The target is a putative TetR family transcriptional regulator from Nocardia.

Target sequence: MGADSGAERRVYAGLTMQQRVERRRAALVDAAIVVVAEQGWRQLTVERICESAGLIRRYFYESFADLDALTVAVIDTLAEQLLTLVVRNDLTAPRAELIHTMVDEVVNYGVEHPNNVRVLFGEMAATDAAAQRRRAAIGRIVQVLASDGRTIHHVDDPTIDLTASLLVNGSIATLLDWLDGTIAMTQRQFIDDMAALWLRTTDNAIARFDEAS

Starting minibinder: GYRENARELLRLAQRVHRALRDEAPEAESEARVDDIEQFMEDHPEFFAANPHLRGYTNHTILKLRILVEIQARSGPVDLDSFLRFIDYVARLAQ

Folding the sequences together gives this model.
Amino acid sequence: MGADSGAERRVYAGLTMQQRVERRRAALVDAAIVVVAEQGWRQLTVERICESAGLIRRYFYESFADLDALTVAVIDTLAEQLLTLVVRNDLTAPRAELIHTMVDEVVNYGVEHPNNVRVLFGEMAATDAAAQRRRAAIGRIVQVLASDGRTIHHVDDPTIDLTASLLVNGSIATLLDWLDGTIAMTQRQFIDDMAALWLRTTDNAIARFDEAS
Amino acid sequence: GYRENARELLRLAQRVHRALRDEAPEAESEARVDDIEQFMEDHPEFFAANPHLRGYTNHTILKLRILVEIQARSGPVDLDSFLRFIDYVARLAQ
């Protein structure tokens, strides 16, 4: 029996030590999301996270060297959930359906998890680490959607990158405004109108390449 | 020739599929994706003559690197989009 599979794997009447550590880590991340969503990034402290998670301070340091490390883990966790939605876009579907499905899934995610959207994309009073990680996450989403556009339209031009960046960053801001009640639309109206804007904007972006001499 | 290159691309894609399906270590899965990227670099004339395939393959590599990362952190990932790429290449390889 190797050291890699040691005593932790032999505790099968309950969770292994490694599984307990991972559960505590996940609870700390979840608690941080709640603290940030309700009180803001400025109020995020080890004490508040531990209180919210029902864990003692030693368990914070079991998983994270400091608050910056936890902040990166929070951003990474939330960004992965959105990337999962975007990565599975079906490029064989008609464009209008592809866009509508993607917008529907992202808006539904925001309705089901408004704290996640506010934490990931809300106004930051966060550290440099959180800001850098958020920019990287948005950049990855833009990159995937620009790649979708290049594939669908058979166009390799910076216009694709511009359009993807505009639509992603604009959609983030408008989703937050809609969730906050600033934009007075039903969910169905918001999805339908946002999808229509995406379709028209992408049609306009590629129009000159359809007119190739 | 064309069909020989399409068959090799298919084989490389199937190796990535097996790695992800079987939840191979992240480094192994990344290496299998690197093999596809290397194939593209090694066969520039094949992909230049097939620009839709070139774009679709580049797109697929990008998504595969994201899926490998997500799987390493969070467990099994949805492979339906990748399976559609495999089906497309399989038709070219016939």

All structures and outcomes here were computed, not measured, with changes in binding reflecting how a structure prediction model rated each variant's interface.

## Round 1: L62T

The binder's L62, on helix 4, rested against the target's Q143 and V144. Replacing it with threonine weakened predicted binding, so the starting design remained the incumbent. The model could not place the variant with confidence. Threonine is shorter, more polar and branched next to the backbone, so it probably could not cover the surface that leucine did.

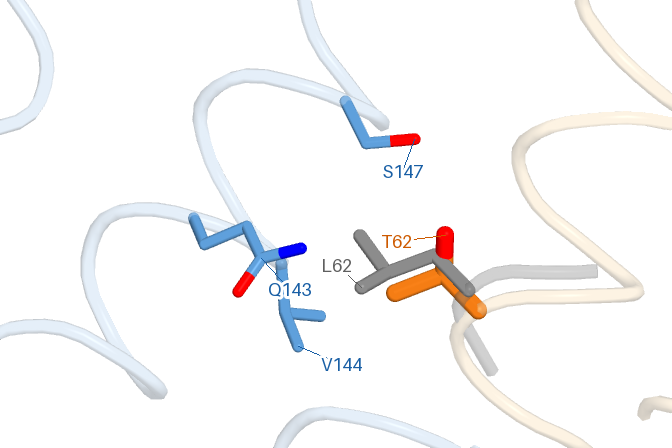
L62T, with the old side chain in gray, the new one in orange, and target residues Q143, V144 and S147 in blue. In every panel, a dashed line is a polar contact in that particular model; the description keeps to bonds found in a majority of the models.

## Round 2: I66V

One helical turn along, I66 touched the target's hydrophobic L83 and V87. Trimming it to valine gave a design that scored below the incumbent. No reliable pose emerged, but losing even one carbon may have left this greasy patch less well filled.

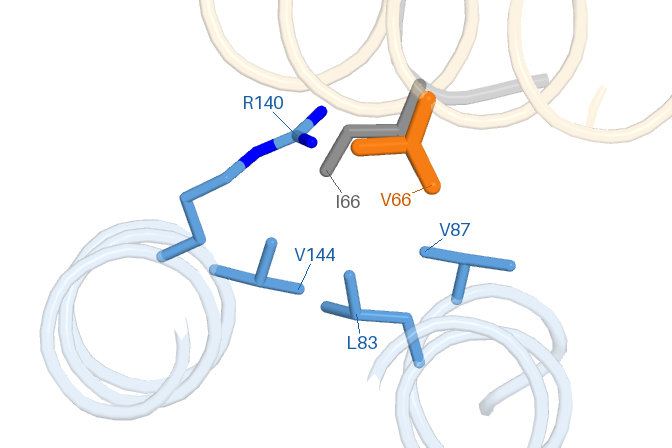
I66V beside target residues L83, V87, R140 and V144.

## Round 3: L62G

L62G removed the side chain that lay against the target's Q143 and V144. By the model, this variant was less likely to bind. Its placement was uncertain, though two costs seem plausible: glycine offers nothing to pack with, and its flexibility tends to destabilize a helix.

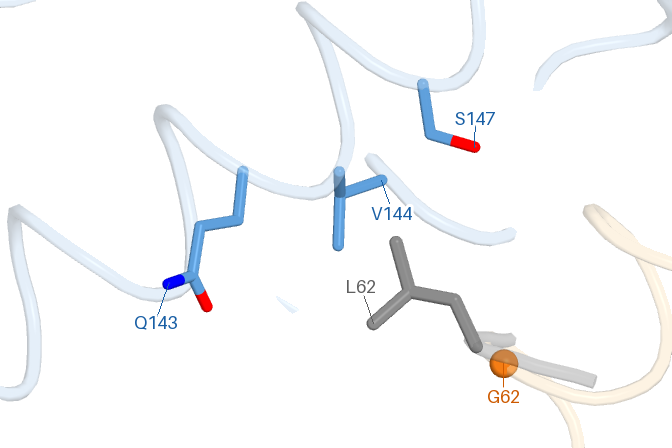
L62G with target residues Q143, V144 and S147.

## Round 4: I70S

Further along helix 4, I70 leaned on the target's E80. Mutating it to serine was predicted to be deleterious, and the model did not settle on a trustworthy complex. Even a charged residue like glutamate has a hydrocarbon stem, which isoleucine may have covered better than a small, polar serine could.

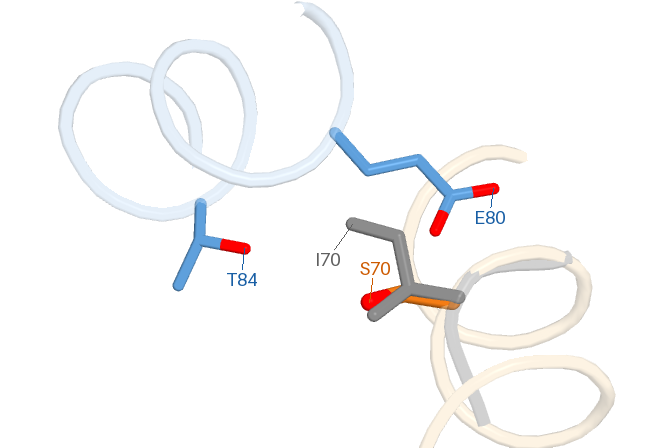
I70S, overlaid on the incumbent's pose, near target residues E80 and T84.

## Round 5: I66M

I66M exchanged the isoleucine touching the target's L83 and V87 for a longer, unbranched methionine. Predicted binding was weaker, with no dependable pose to inspect. Taken with the valine result, this suggested that the site cared about shape as well as hydrophobicity.

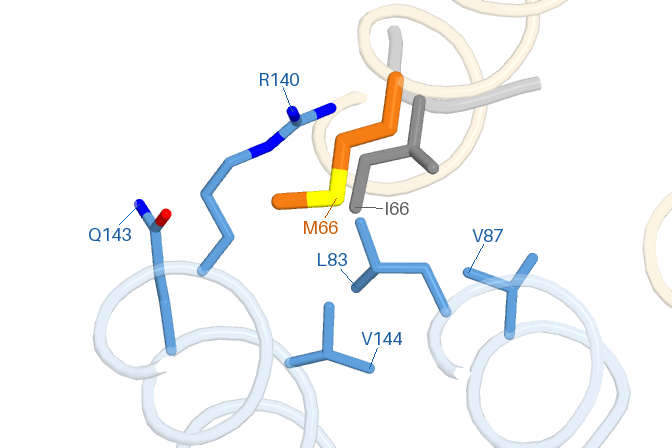
I66M among target residues L83, V87, R140, Q143 and V144.

## Round 6: R73H

Near the end of helix 4, R73 formed a salt bridge with the target's E80 but also sat close to its positively charged R133. A histidine here was predicted to be neutral and was not kept. H73 lay against E80 and hydrogen bonded to it. That bond, perhaps with relief from the charge repulsion, may have offset the lost salt bridge.

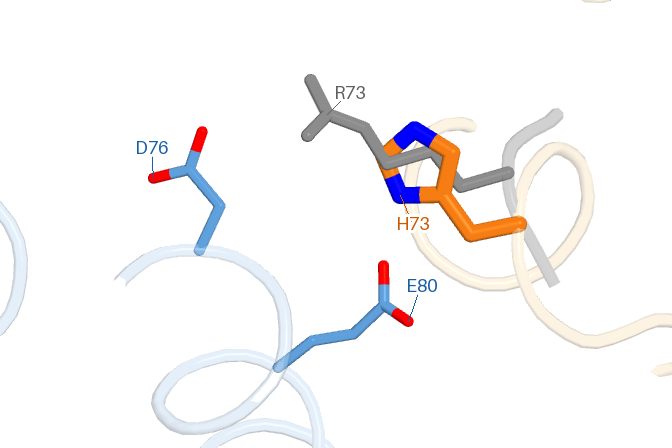
R73H near target residues D76 and E80.

## Round 7: R73N

The same arginine, paired with the target's E80, was next changed to asparagine. The variant scored about level with the incumbent, which stayed. N73 also hydrogen bonded to E80, suggesting that a polar partner was enough here, even without a positive charge.

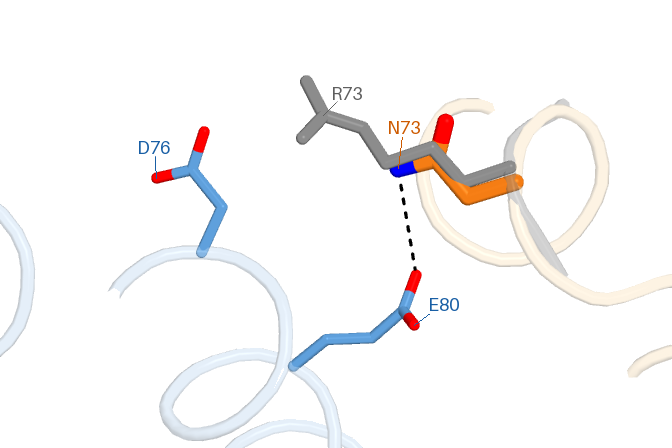
R73N alongside target residues D76 and E80.

## Round 8: S81W

On the binder's helix 5, S81 only grazed the target's V87 and N89. With tryptophan in its place, the design was expected to be a stronger binder and became the incumbent. W81 packed against the target's V87 and R88. Its broad ring probably bridged a gap that serine was too small to fill.

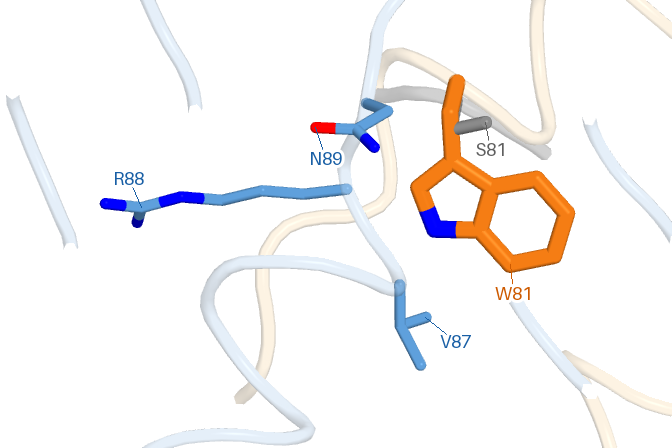
S81W with target residues V87, R88 and N89.

## Round 9: H59E

In the S81W design, H59 on helix 4 touched the target's L91, S147 and D148 and hydrogen bonded to S147. Changing it to glutamate made predicted binding far weaker. The model could not dock this variant convincingly. A likely culprit was the negative charge introduced beside D148, which is itself acidic.

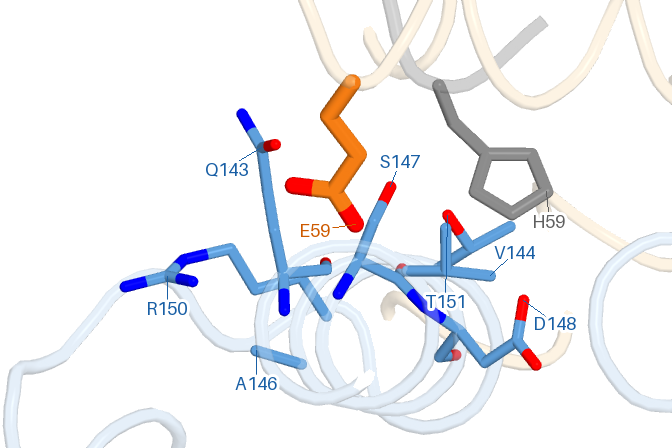
H59E, overlaid on the incumbent's pose, with nearby target residues including S147, D148, R150 and T151.

## Round 10: L62I

L62, which in this incumbent contacted the target's Q143, was swapped for its isomer isoleucine. The variant scored below the incumbent, and its binding geometry was unresolved. Since size and hydrophobicity hardly changed, shape was the likely issue: isoleucine, like threonine, branches right next to the backbone.

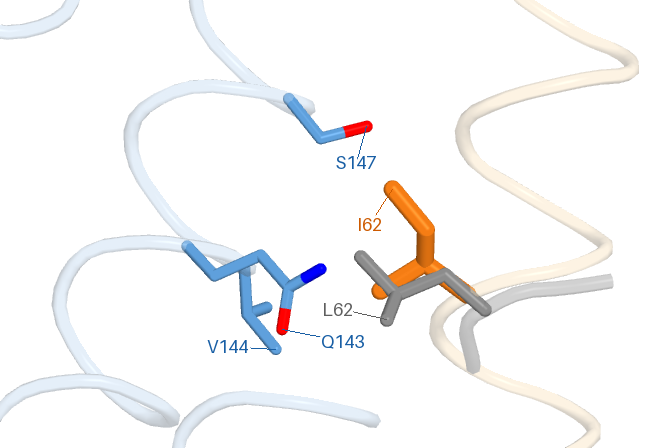
L62I beside target residues Q143, V144 and S147.

## Round 11: E69W

E69, on helix 4, made a salt bridge with the target's R140. Substituting tryptophan was predicted to be strongly deleterious, and the model offered no credible arrangement of the two proteins. The mutation removed a complementary charge and added a bulky ring, and either could have contributed.

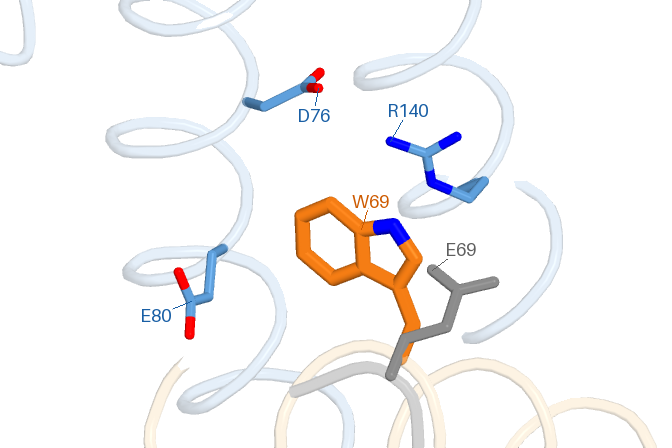
E69W near target residues D76, E80 and R140.

## Round 12: H59A

H59A cut the histidine that met the target's L91, S147 and D148 back to a methyl group. The result was far more likely to bind, by the model, and H59A/S81W became the incumbent.

A59 touched only S147, but its neighbors gained contacts. The binder's G55 made a backbone hydrogen bond to the target's T151, and the binder's Y56 reached the target's L91 and T92. Histidine had probably been propping the surfaces apart, a reminder that a residue with many contacts can still be in the way.

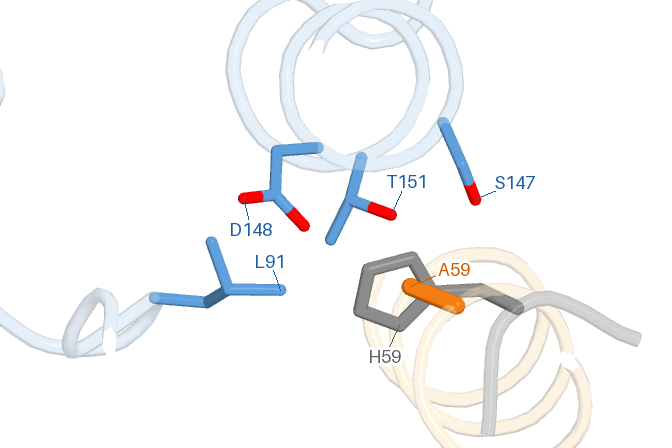
H59A among target residues L91, S147, D148 and T151.

## Round 13: Y56W

Y56 on helix 4 now lay against the target's L91, T92 and T151. Enlarging it to tryptophan left predicted binding essentially unchanged, so tyrosine stayed. W56 kept T92 and T151 but not L91, and either aromatic ring appeared to cover the area adequately.

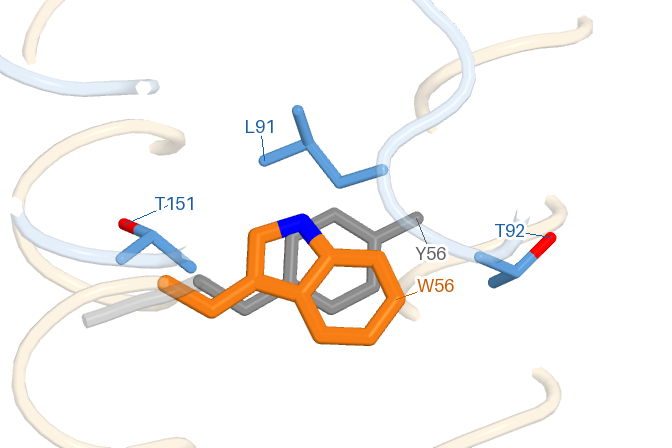
Y56W with target residues L91, T92 and T151.

## Round 14: E69I

E69I put a hydrophobic isoleucine in place of the glutamate paired with the target's R140. This design was expected to be a weaker binder. I69 made no consistent contact with the target, so the mutation seemed to give up a charge attraction without gaining any packing.

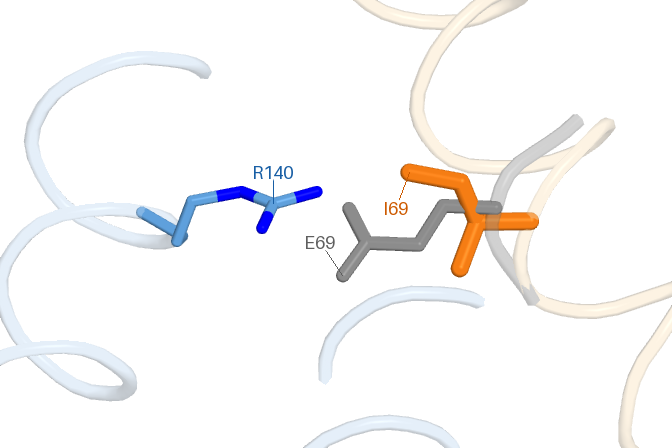
E69I and target residue R140.

## Round 15: A59Q

The binder's A59, touching only the target's S147, was lengthened to glutamine. The variant scored far below the incumbent. Q59 reached the target's L91 as well as S147, but the binder's Y56 lost contact with the target's T92. Because glutamine is uncharged, this supported the idea that bulk itself was a problem at position 59.

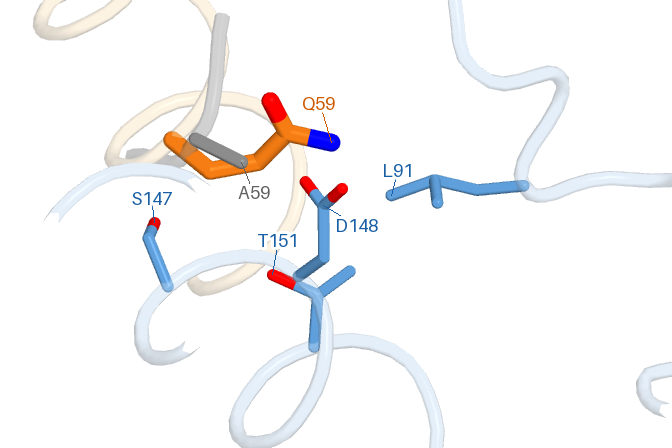
A59Q beside target residues L91, S147, D148 and T151.

## Round 16: G55R

G55 on helix 4 met the target only through its backbone hydrogen bond to T151. An arginine here was predicted to be beneficial, making G55R/H59A/S81W the incumbent.

R55 kept that bond, lay along the target's R150, T151 and H154, and formed a salt bridge with D156. Elsewhere, the binder's R54 also paired with D156, while its H52 and I66 picked up the target's T151 and L83, respectively. The binder's Y56 lost the target's T92, and its R84 lost a hydrogen bond to the target's R88 backbone. The added packing and charge pairing apparently outweighed those losses, and replacing glycine may also have steadied the helix.

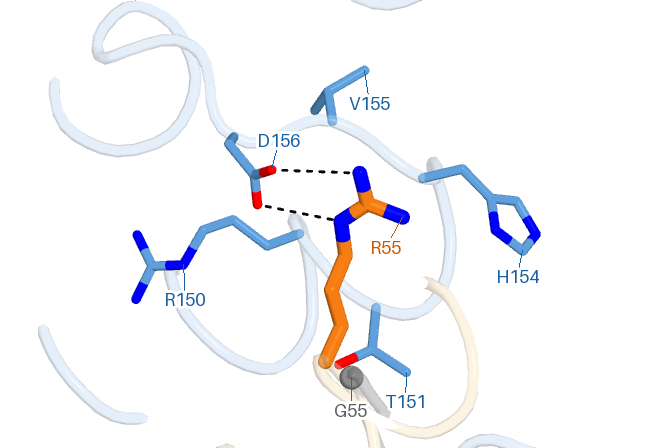
G55R with target residues R150, T151, H154, V155 and D156.

## Round 17: E69D

E69D shortened the side chain bridging to the target's R140 while preserving its charge. The mutation was predicted to be neutral and was not adopted. D69 only brushed R140, and the binder's I66 lost contact with the target's V87. Set against tryptophan and isoleucine, aspartate suggested that a negative charge nearby mattered more than a tight salt bridge.

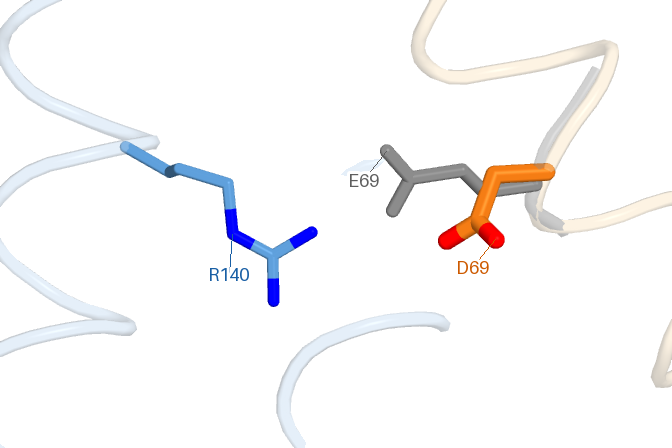
E69D near target residue R140.

## Round 18: L62M

L62, resting on the target's Q143 and V144, was changed to methionine. The variant was about as likely to bind, by the model, so leucine remained. M62 kept both contacts and added the target's S147, while the binder's Y56 regained the target's T92. Like leucine, methionine is hydrophobic and unbranched next to the backbone, which may explain why it was tolerated.

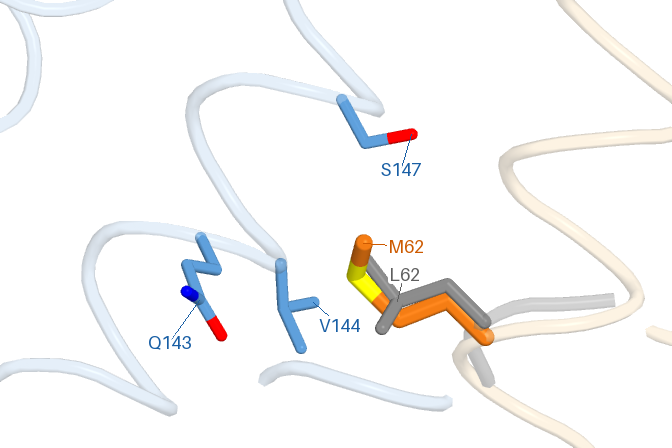
L62M with target residues Q143, V144 and S147.

## What this target wants from a binder

The best design overall was G55R/H59A/S81W, with a confidently modelled interface and far stronger predicted binding than the starting design.

Final sequence: GYRENARELLRLAQRVHRALRDEAPEAESEARVDDIEQFMEDHPEFFAANPHLRRYTNATILKLRILVEIQARSGPVDLDWFLRFIDYVARLAQ

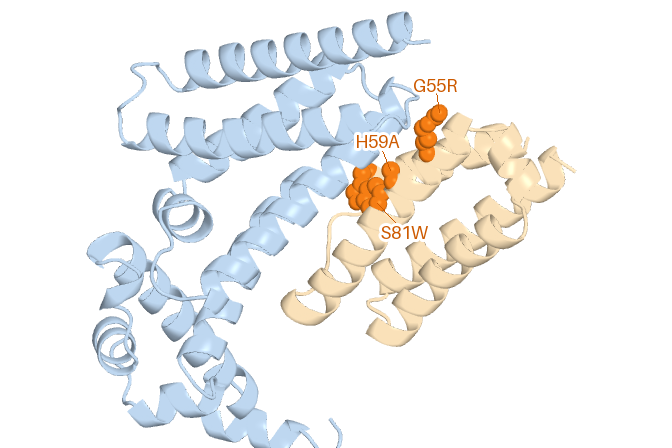
The final complex, with the target in pale blue, the binder in pale orange, and the G55R/H59A/S81W side chains as orange spheres.

Helix 4 carried most of the modelled interface. Along it, the predictions favor carefully shaped hydrophobic side chains: leucine or methionine at binder position 62 against the target's Q143 and V144, isoleucine at 66 against L83 and V87, and isoleucine over serine at 70 against E80. They disfavor glycine, threonine and isoleucine at 62, and valine and methionine at 66.

The largest predicted gain came from making room. Binder position 59, facing the target's S147, favors a small alanine over histidine, glutamine or glutamate. Bulk is favored toward the edges, with arginine at 55 reaching the target's H154 and D156, and tryptophan at 81 resting on its R88.

The predictions also favor an acidic residue over a hydrophobic one at binder position 69, near the target's R140. Position 73 accepts arginine, histidine or asparagine opposite the target's E80, and position 56 accepts tyrosine or tryptophan. The binder's K63 and R84 formed salt bridges with the target's D148 and D90 in both the starting and final models, but neither was mutated, so their importance remains untested.